Engineer: The target is a DUF2384 domain-containing protein from Gammaproteobacteria: MAERKGCSAADVQRAAIELFEGNCVAADHWLHQEAVGLGRKRPIDVMERNTQQVLDLIGRLEHGVFT

The starting nanobody, numbered sequentially along its chain, is: QVQLVESGGGLVQAGGSLRLSCAASGRTSDIDAMGWFRQAQGKEREFVATIITVTGRTYYTNSVKGRFTISRDDATNTVYLQMNSLKPEDTAIYYCAADDGRNDRPLSDPDAYNYWGQGTQVTVSS

Predicted complex (target, then binder):
Amino acid sequence: MAERKGCSAADVQRAAIELFEGNCVAADHWLHQEAVGLGRKRPIDVMERNTQQVLDLIGRLEHGVFT
Amino acid sequence: QVQLVESGGGLVQAGGSLRLSCAASGRTSDIDAMGWFRQAQGKEREFVATIITVTGRTYYTNSVKGRFTISRDDATNTVYLQMNSLKPEDTAIYYCAADDGRNDRPLSDPDAYNYWGQGTQVTVSS
């Protein structure tokens, strides 16, 4: 949800924090950067309307090498 | 767009070492991962190693673990493959590849990567 910011329990925010191994500052920075995988939109701007798209991007960066 | 240029290939004796370089230019901020693939004569292109640009995490195919190290220099957008303890079966054309995140495929799959270098030959003699 839009209310879950920084190190909140939001699924996207939690997944980003896990990608960055608990570094909430790096995760928050990443959420505010444009991503080609999101059509050059920021994760923070996409996650309310298409949460799964952002979760899929994070998952690919974290786990998507062999599967 | 992104352009990739490999260098560092050559002929080396078994047990020797080589370091491959891949310089990226263009819209390099688009890149999510950079990796190395290789293709031996008569075989399909196979995954060697990849590095995730935002986290620095590295991944390797099993046959090169402990012998090869992928690394990245953020300042120059250059990725390296340090190849130690080389074996004749490491002989192949080595390709650098870059993923910008638009393909929904595993990063060990060559089809995940949008940009490719020209390849550099590595030959390991016995």

All structures and outcomes here are computed, not measured, with each design judged at its predicted interface.

What does D104S in CDR3 do?

Analyst: Predicted affinity rises, and this mutant becomes the best design so far. The binder's Asp104 has no consistent contact with the target, and serine only grazes the target's Arg60, so the contacts leave the gain unexplained.

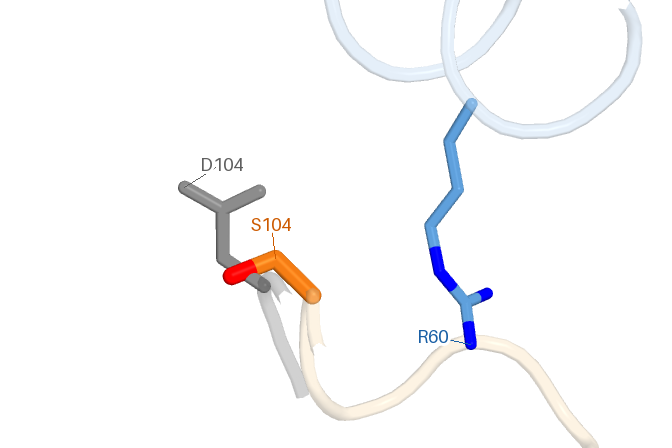
D104S beside the target's Arg60, with the old side chain gray, the new one orange and target residues blue. Throughout, dashed lines are the polar contacts of just the one model drawn; the text follows the consensus of the predictions, so the two can differ.

Engineer: What about R27L in CDR1?

Analyst: Predicted affinity falls sharply, and the mutant has no reliable pose. The binder's Arg27 sits near the target's Arg40, so removing a like charge might seem helpful. Arginine may contribute something that outweighs the repulsion, but these contacts don't show what.

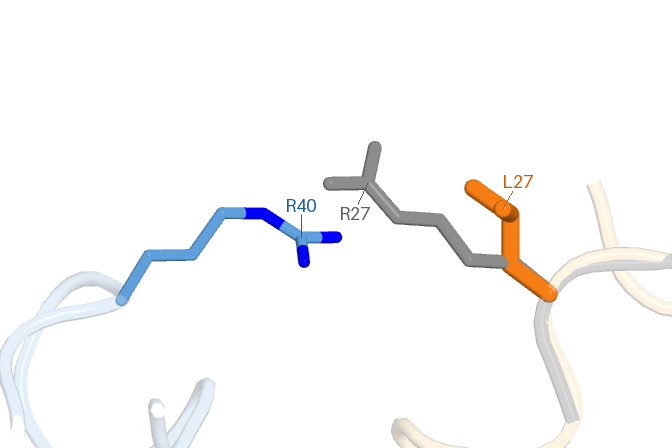
R27L, laid onto the earlier design's pose, with the target's Arg40.

Engineer: And V54P in CDR2?

Analyst: This replacement is expected to enhance affinity, and it is carried forward with Ser104. Valine lies against the target's Phe20, while proline meets both Phe20 and Trp30. Its compact ring probably suits these aromatic side chains, and it may also stiffen the loop.

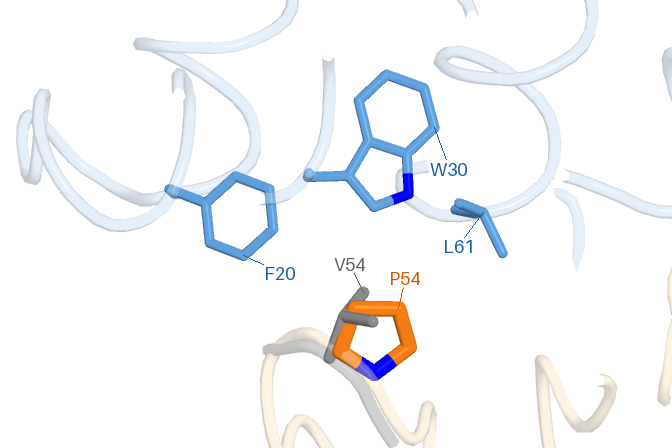
V54P with the target's Phe20, Trp30 and Leu61.

Engineer: How does D30R in CDR1 fare?

Analyst: Predicted binding is greatly reduced, with no trustworthy placement on the target. The binder's Asp30 rests against the target's Val36 and forms a salt bridge with its Arg40. Reversing the charge likely turns that attraction into repulsion.

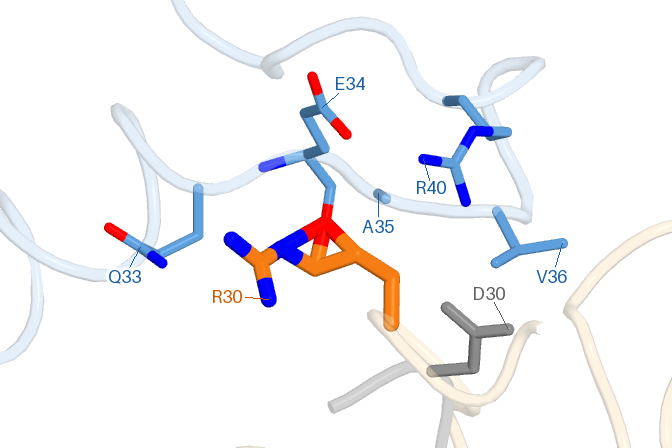
D30R with the target's Glu34, Val36 and Arg40 and neighbouring residues.

Engineer: What happens with G101N in CDR3?

Analyst: Predicted affinity decreases, so glycine stays. It only brushes the target's Gly37 and Arg60, whereas asparagine leans on the target's Leu57 and hydrogen-bonds to Arg60. The binder's Arg102 also reaches the target's Val36. However, the binder's Arg57 loses its salt bridge to the target's Glu62, which may offset those gains.

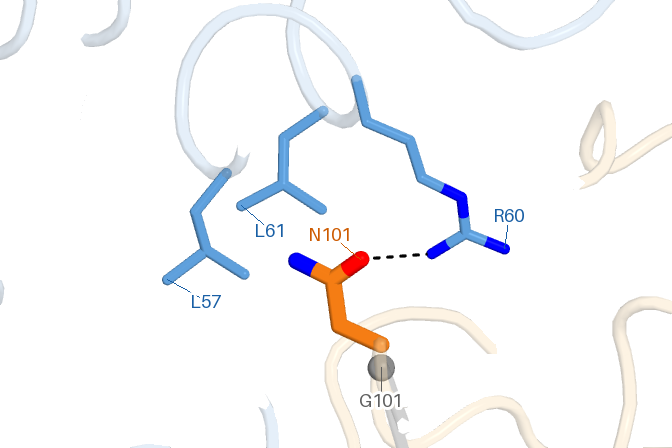
G101N with the target's Leu57, Arg60 and Leu61.

Engineer: What about L107D, also in CDR3?

Analyst: Predicted affinity drops steeply, and the pose becomes uncertain. The binder's Leu107 nestles against the target's Arg60 and Val65, while its backbone hydrogen-bonds to those of Gly64 and Val65. Despite the nearby arginine, a short, charged side chain is probably a poor substitute for this nonpolar contact.

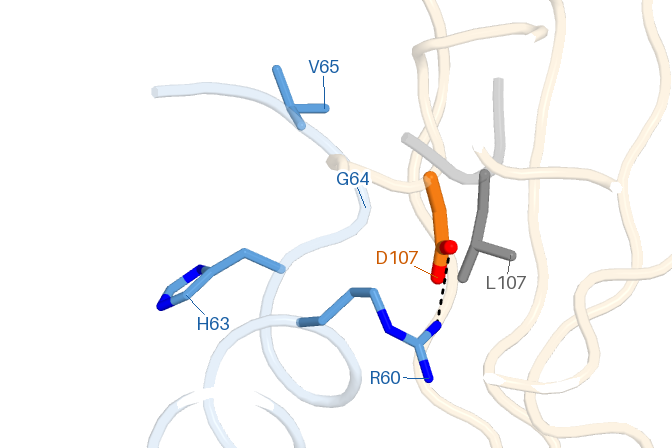
L107D with the target's Arg60, His63, Gly64 and Val65.

Engineer: What does D30A do?

Analyst: It is expected to reduce affinity substantially. Alanine cannot form the salt bridge with the target's Arg40 and keeps only a faint contact with Val36. Since it adds no positive charge, this suggests that losing aspartate's interactions is costly even without repulsion.

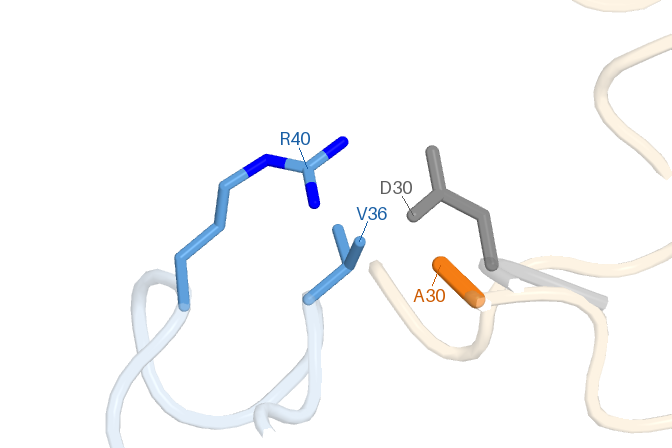
D30A with the target's Val36 and Arg40.

Engineer: And D32A in CDR1?

Analyst: Predicted binding is much reduced, and no dependable pose emerges. The binder's Asp32 lies against the target's Leu61. Alanine may be too short to fill that space, or may lack a polar group that supports the loop.

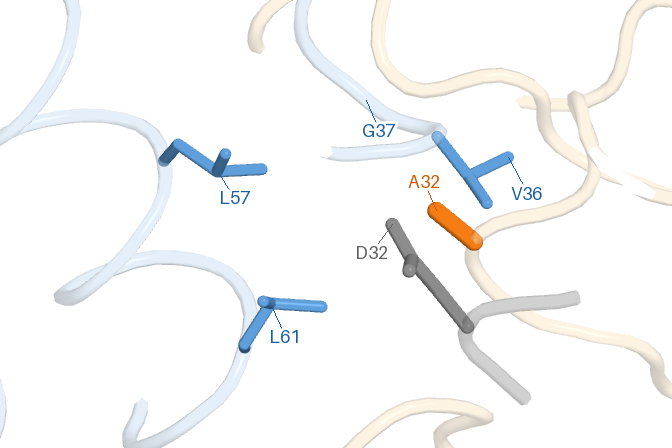
D32A with the target's Val36, Gly37, Leu57 and Leu61.

Engineer: How does the pair R27S/P54I compare?

Analyst: Predicted affinity falls far below that of the best design so far, where the binder's Arg27 rests against the target's Arg40 despite their like charges. Serine makes no steady contact there. Isoleucine keeps proline's contacts with the target's Phe20 and Trp30. The lost arginine is a plausible cause, but the replacements can't be separated.

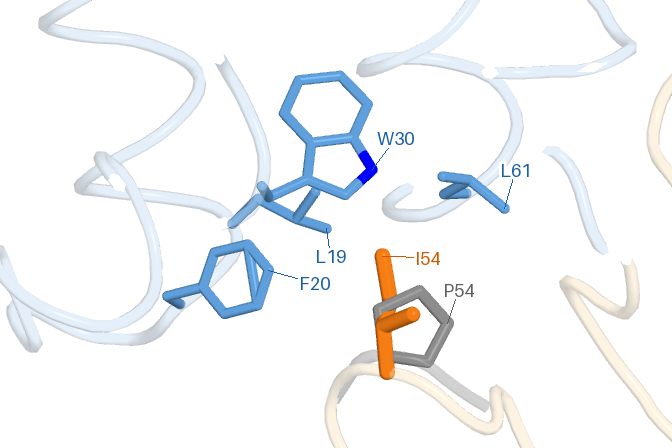
P54I with the target's Leu19, Phe20, Trp30 and Leu61.

Engineer: What about D30Q/L107S?

Analyst: Predicted affinity decreases greatly, and the binder's placement is in doubt. Glutamine lacks the charge to pair with the target's Arg40, and serine offers little nonpolar surface to its Val65. Either change could account for the loss.

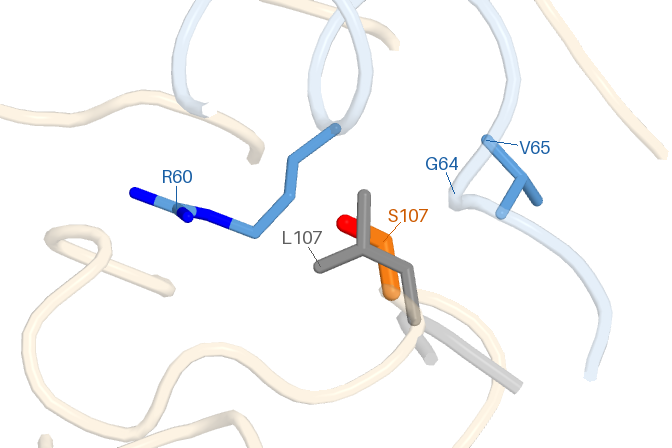
L107S with the target's Arg60, Gly64 and Val65.

Engineer: What happens with S108R in CDR3?

Analyst: Predicted affinity falls markedly. Serine hydrogen-bonds to the backbone of the target's Val65 and touches Phe66. Arginine bonds to the backbones of both, but the backbone-to-backbone bond with Val65 is lost.

Nearby, the binder's framework Phe47 shifts from the target's Phe66 to Val65, its Thr50 loses Val65, and its Leu107 trades the target's Arg60 for Gly64. The bulky side chain seems to disturb the fit around the target's tail.

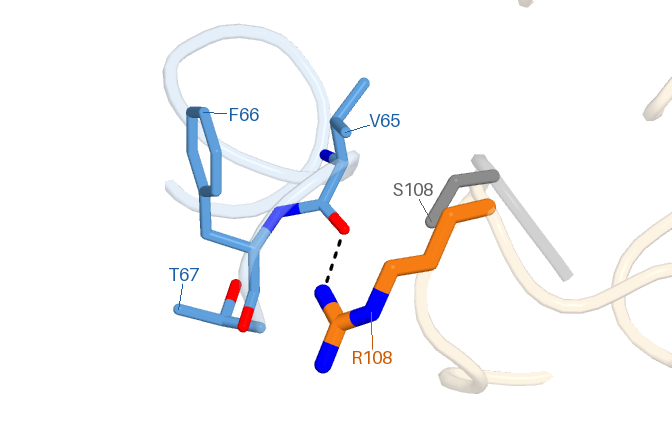
S108R with the target's Val65, Phe66 and Thr67.

Engineer: And D30R/I52V?

Analyst: The pair is expected to reduce affinity greatly, and it gives no credible pose. Valine shortens a CDR2 side chain that touches the target's Leu61. D30R alone already causes a large predicted loss, so the effect of I52V is unknown.

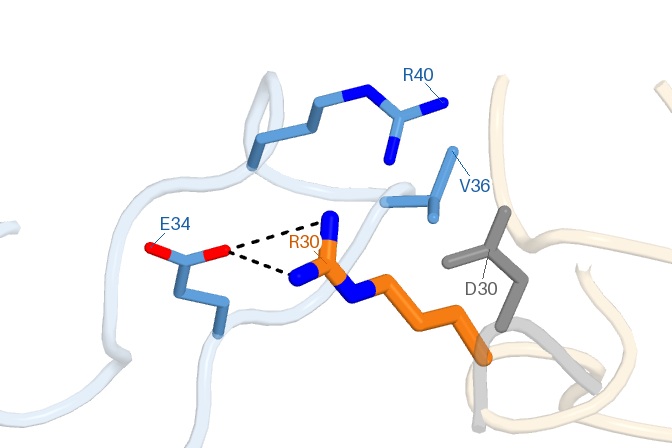
D30R with the target's Glu34, Val36 and Arg40.

Engineer: What does S104D do?

Analyst: Predicted affinity decreases sharply when the original aspartate returns, now alongside the binder's Pro54. Both serine and aspartate merely skim the target's Arg60. The direction agrees with the earlier preference for serine, but the contacts don't explain it.

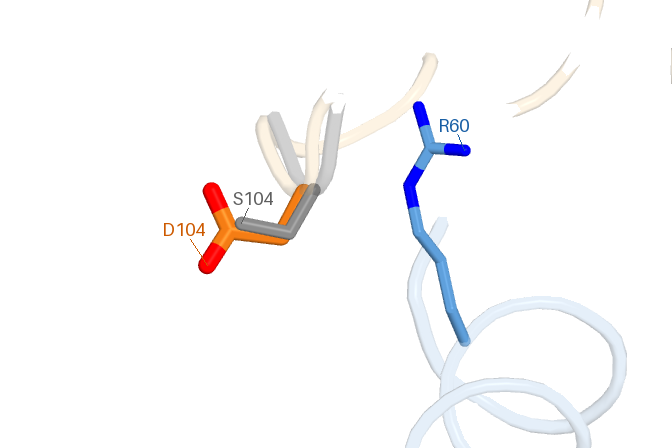
S104D with the target's Arg60.

Engineer: How does R27G/P54S fare?

Analyst: Predicted binding is heavily reduced, and the pose is unreliable. Glycine removes the side chain that meets the target's Arg40, while serine puts a small polar group where proline meets its Phe20 and Trp30. Both could loosen their loops, and their shares of the loss are unknown.

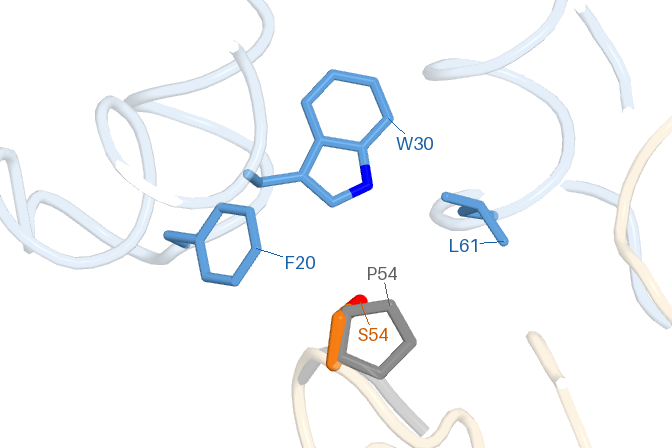
P54S, laid onto the earlier design's pose, with the target's Phe20, Trp30 and Leu61.

Engineer: What about D32E/S104D?

Analyst: Predicted affinity falls a long way. The longer glutamate keeps the contact with the target's Leu61 and adds a salt bridge to its Arg60, but the binder's Leu107 loses touch with that arginine. Asp104 again only grazes it. Because S104D alone causes a large predicted drop, glutamate can't be blamed, though its new bridge doesn't rescue the mutant.

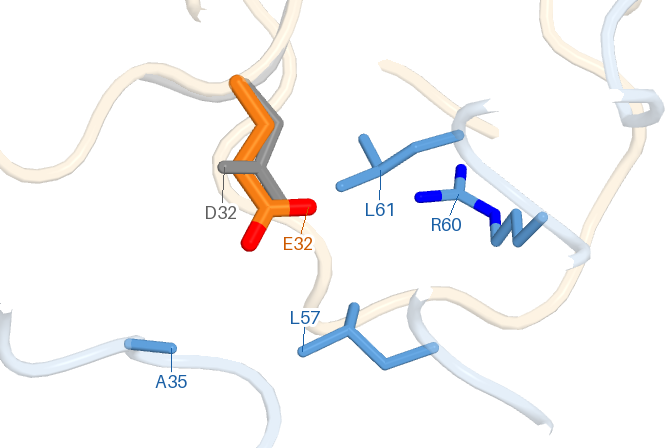
D32E with the target's Ala35, Leu57, Arg60 and Leu61.

Engineer: And D32Q/G101N?

Analyst: Predicted affinity increases, and both replacements join the best design so far. The binder's residue 32 gives up the target's Leu61 and, as glutamine, hydrogen-bonds to the target's Trp30. Asn101 now lies against the target's Leu57 and Leu61 and hydrogen-bonds to Arg60 and the Leu57 backbone.

The binder's Arg102 gains the target's Val36, although the binder's Arg57 and Tyr59 lose their bonds to Glu62. G101N alone lowers predicted affinity, so glutamine may make room for asparagine to settle by Leu61. D32Q is not tested alone.

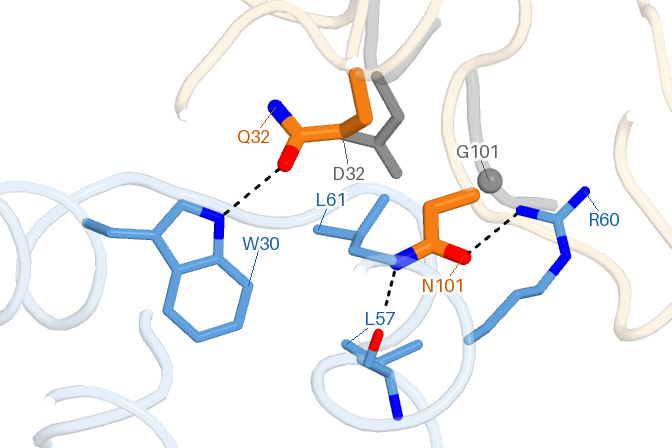
D32Q/G101N with the target's Trp30, Leu57, Arg60 and Leu61.

Engineer: What does N103D in CDR3 do?

Analyst: Predicted binding is essentially unchanged, and asparagine stays. Both residues hydrogen-bond to the target's Arg60 through their backbone, which probably explains why the side chain's charge matters little.

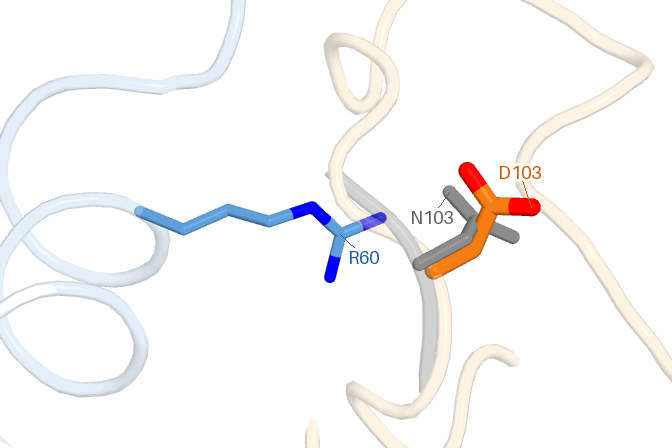
N103D with the target's Arg60.

Engineer: What about D99S/L107P, both in CDR3?

Analyst: Predicted affinity plunges, and the mutant can't be placed with confidence. Serine removes Asp99's salt bridge to the target's Arg60. Proline lacks both leucine's reach and a backbone NH, so it may disrupt the pairing with the target's Gly64 and Val65. Either could be responsible.

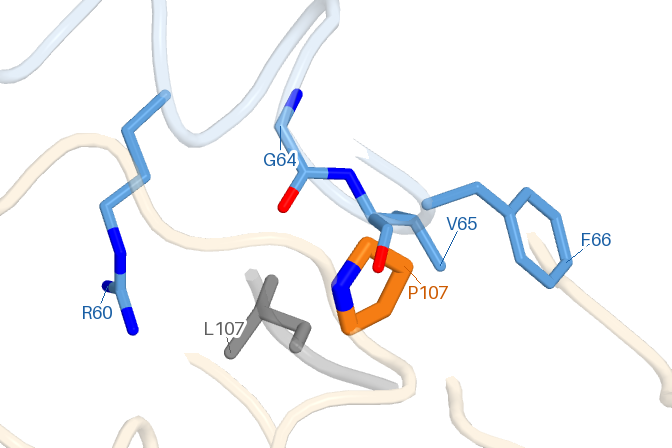
L107P, laid onto the earlier design's pose, with the target's Arg60, Gly64, Val65 and Phe66.

Engineer: Which design is best overall?

Analyst: The one carrying D32Q/V54P/G101N/D104S, with a confidently modelled interface and much higher predicted affinity than the start: QVQLVESGGGLVQAGGSLRLSCAASGRTSDIQAMGWFRQAQGKEREFVATIITPTGRTYYTNSVKGRFTISRDDATNTVYLQMNSLKPEDTAIYYCAADDNRNSRPLSDPDAYNYWGQGTQVTVSS

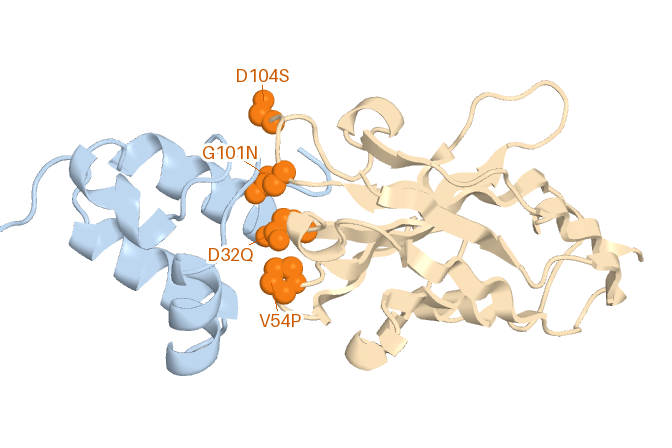
The whole final complex, with the target pale blue, the binder pale orange and the changed side chains as orange spheres.

Engineer: What does this target want from a binder?

Analyst: The predictions favor aspartate at binder position 30, facing the target's Arg40, with Arg27 retained nearby. They favor proline at 54 against the target's Phe20 and Trp30, and glutamine at 32 paired with asparagine at 101 around its Trp30, Leu57 and Leu61.

The target's Arg60 is a hub, held by the binder's Asp99, Asn101 and CDR3 backbone. Along the target's tail, the predictions favor nonpolar leucine at 107 and small serine at 108, both pairing backbone to backbone, with the binder's Phe47, Thr50 and Tyr59 covering Val65 and Phe66. Position 103 accepts asparagine or aspartate, while 104 prefers serine.

They disfavor removing or reversing the charge at 30, leucine at 27, alanine at 32, aspartate at 104 or 107, and bulky arginine at 108. An added hydrogen bond or salt bridge is no guarantee of higher predicted affinity, especially when neighbouring contacts are lost.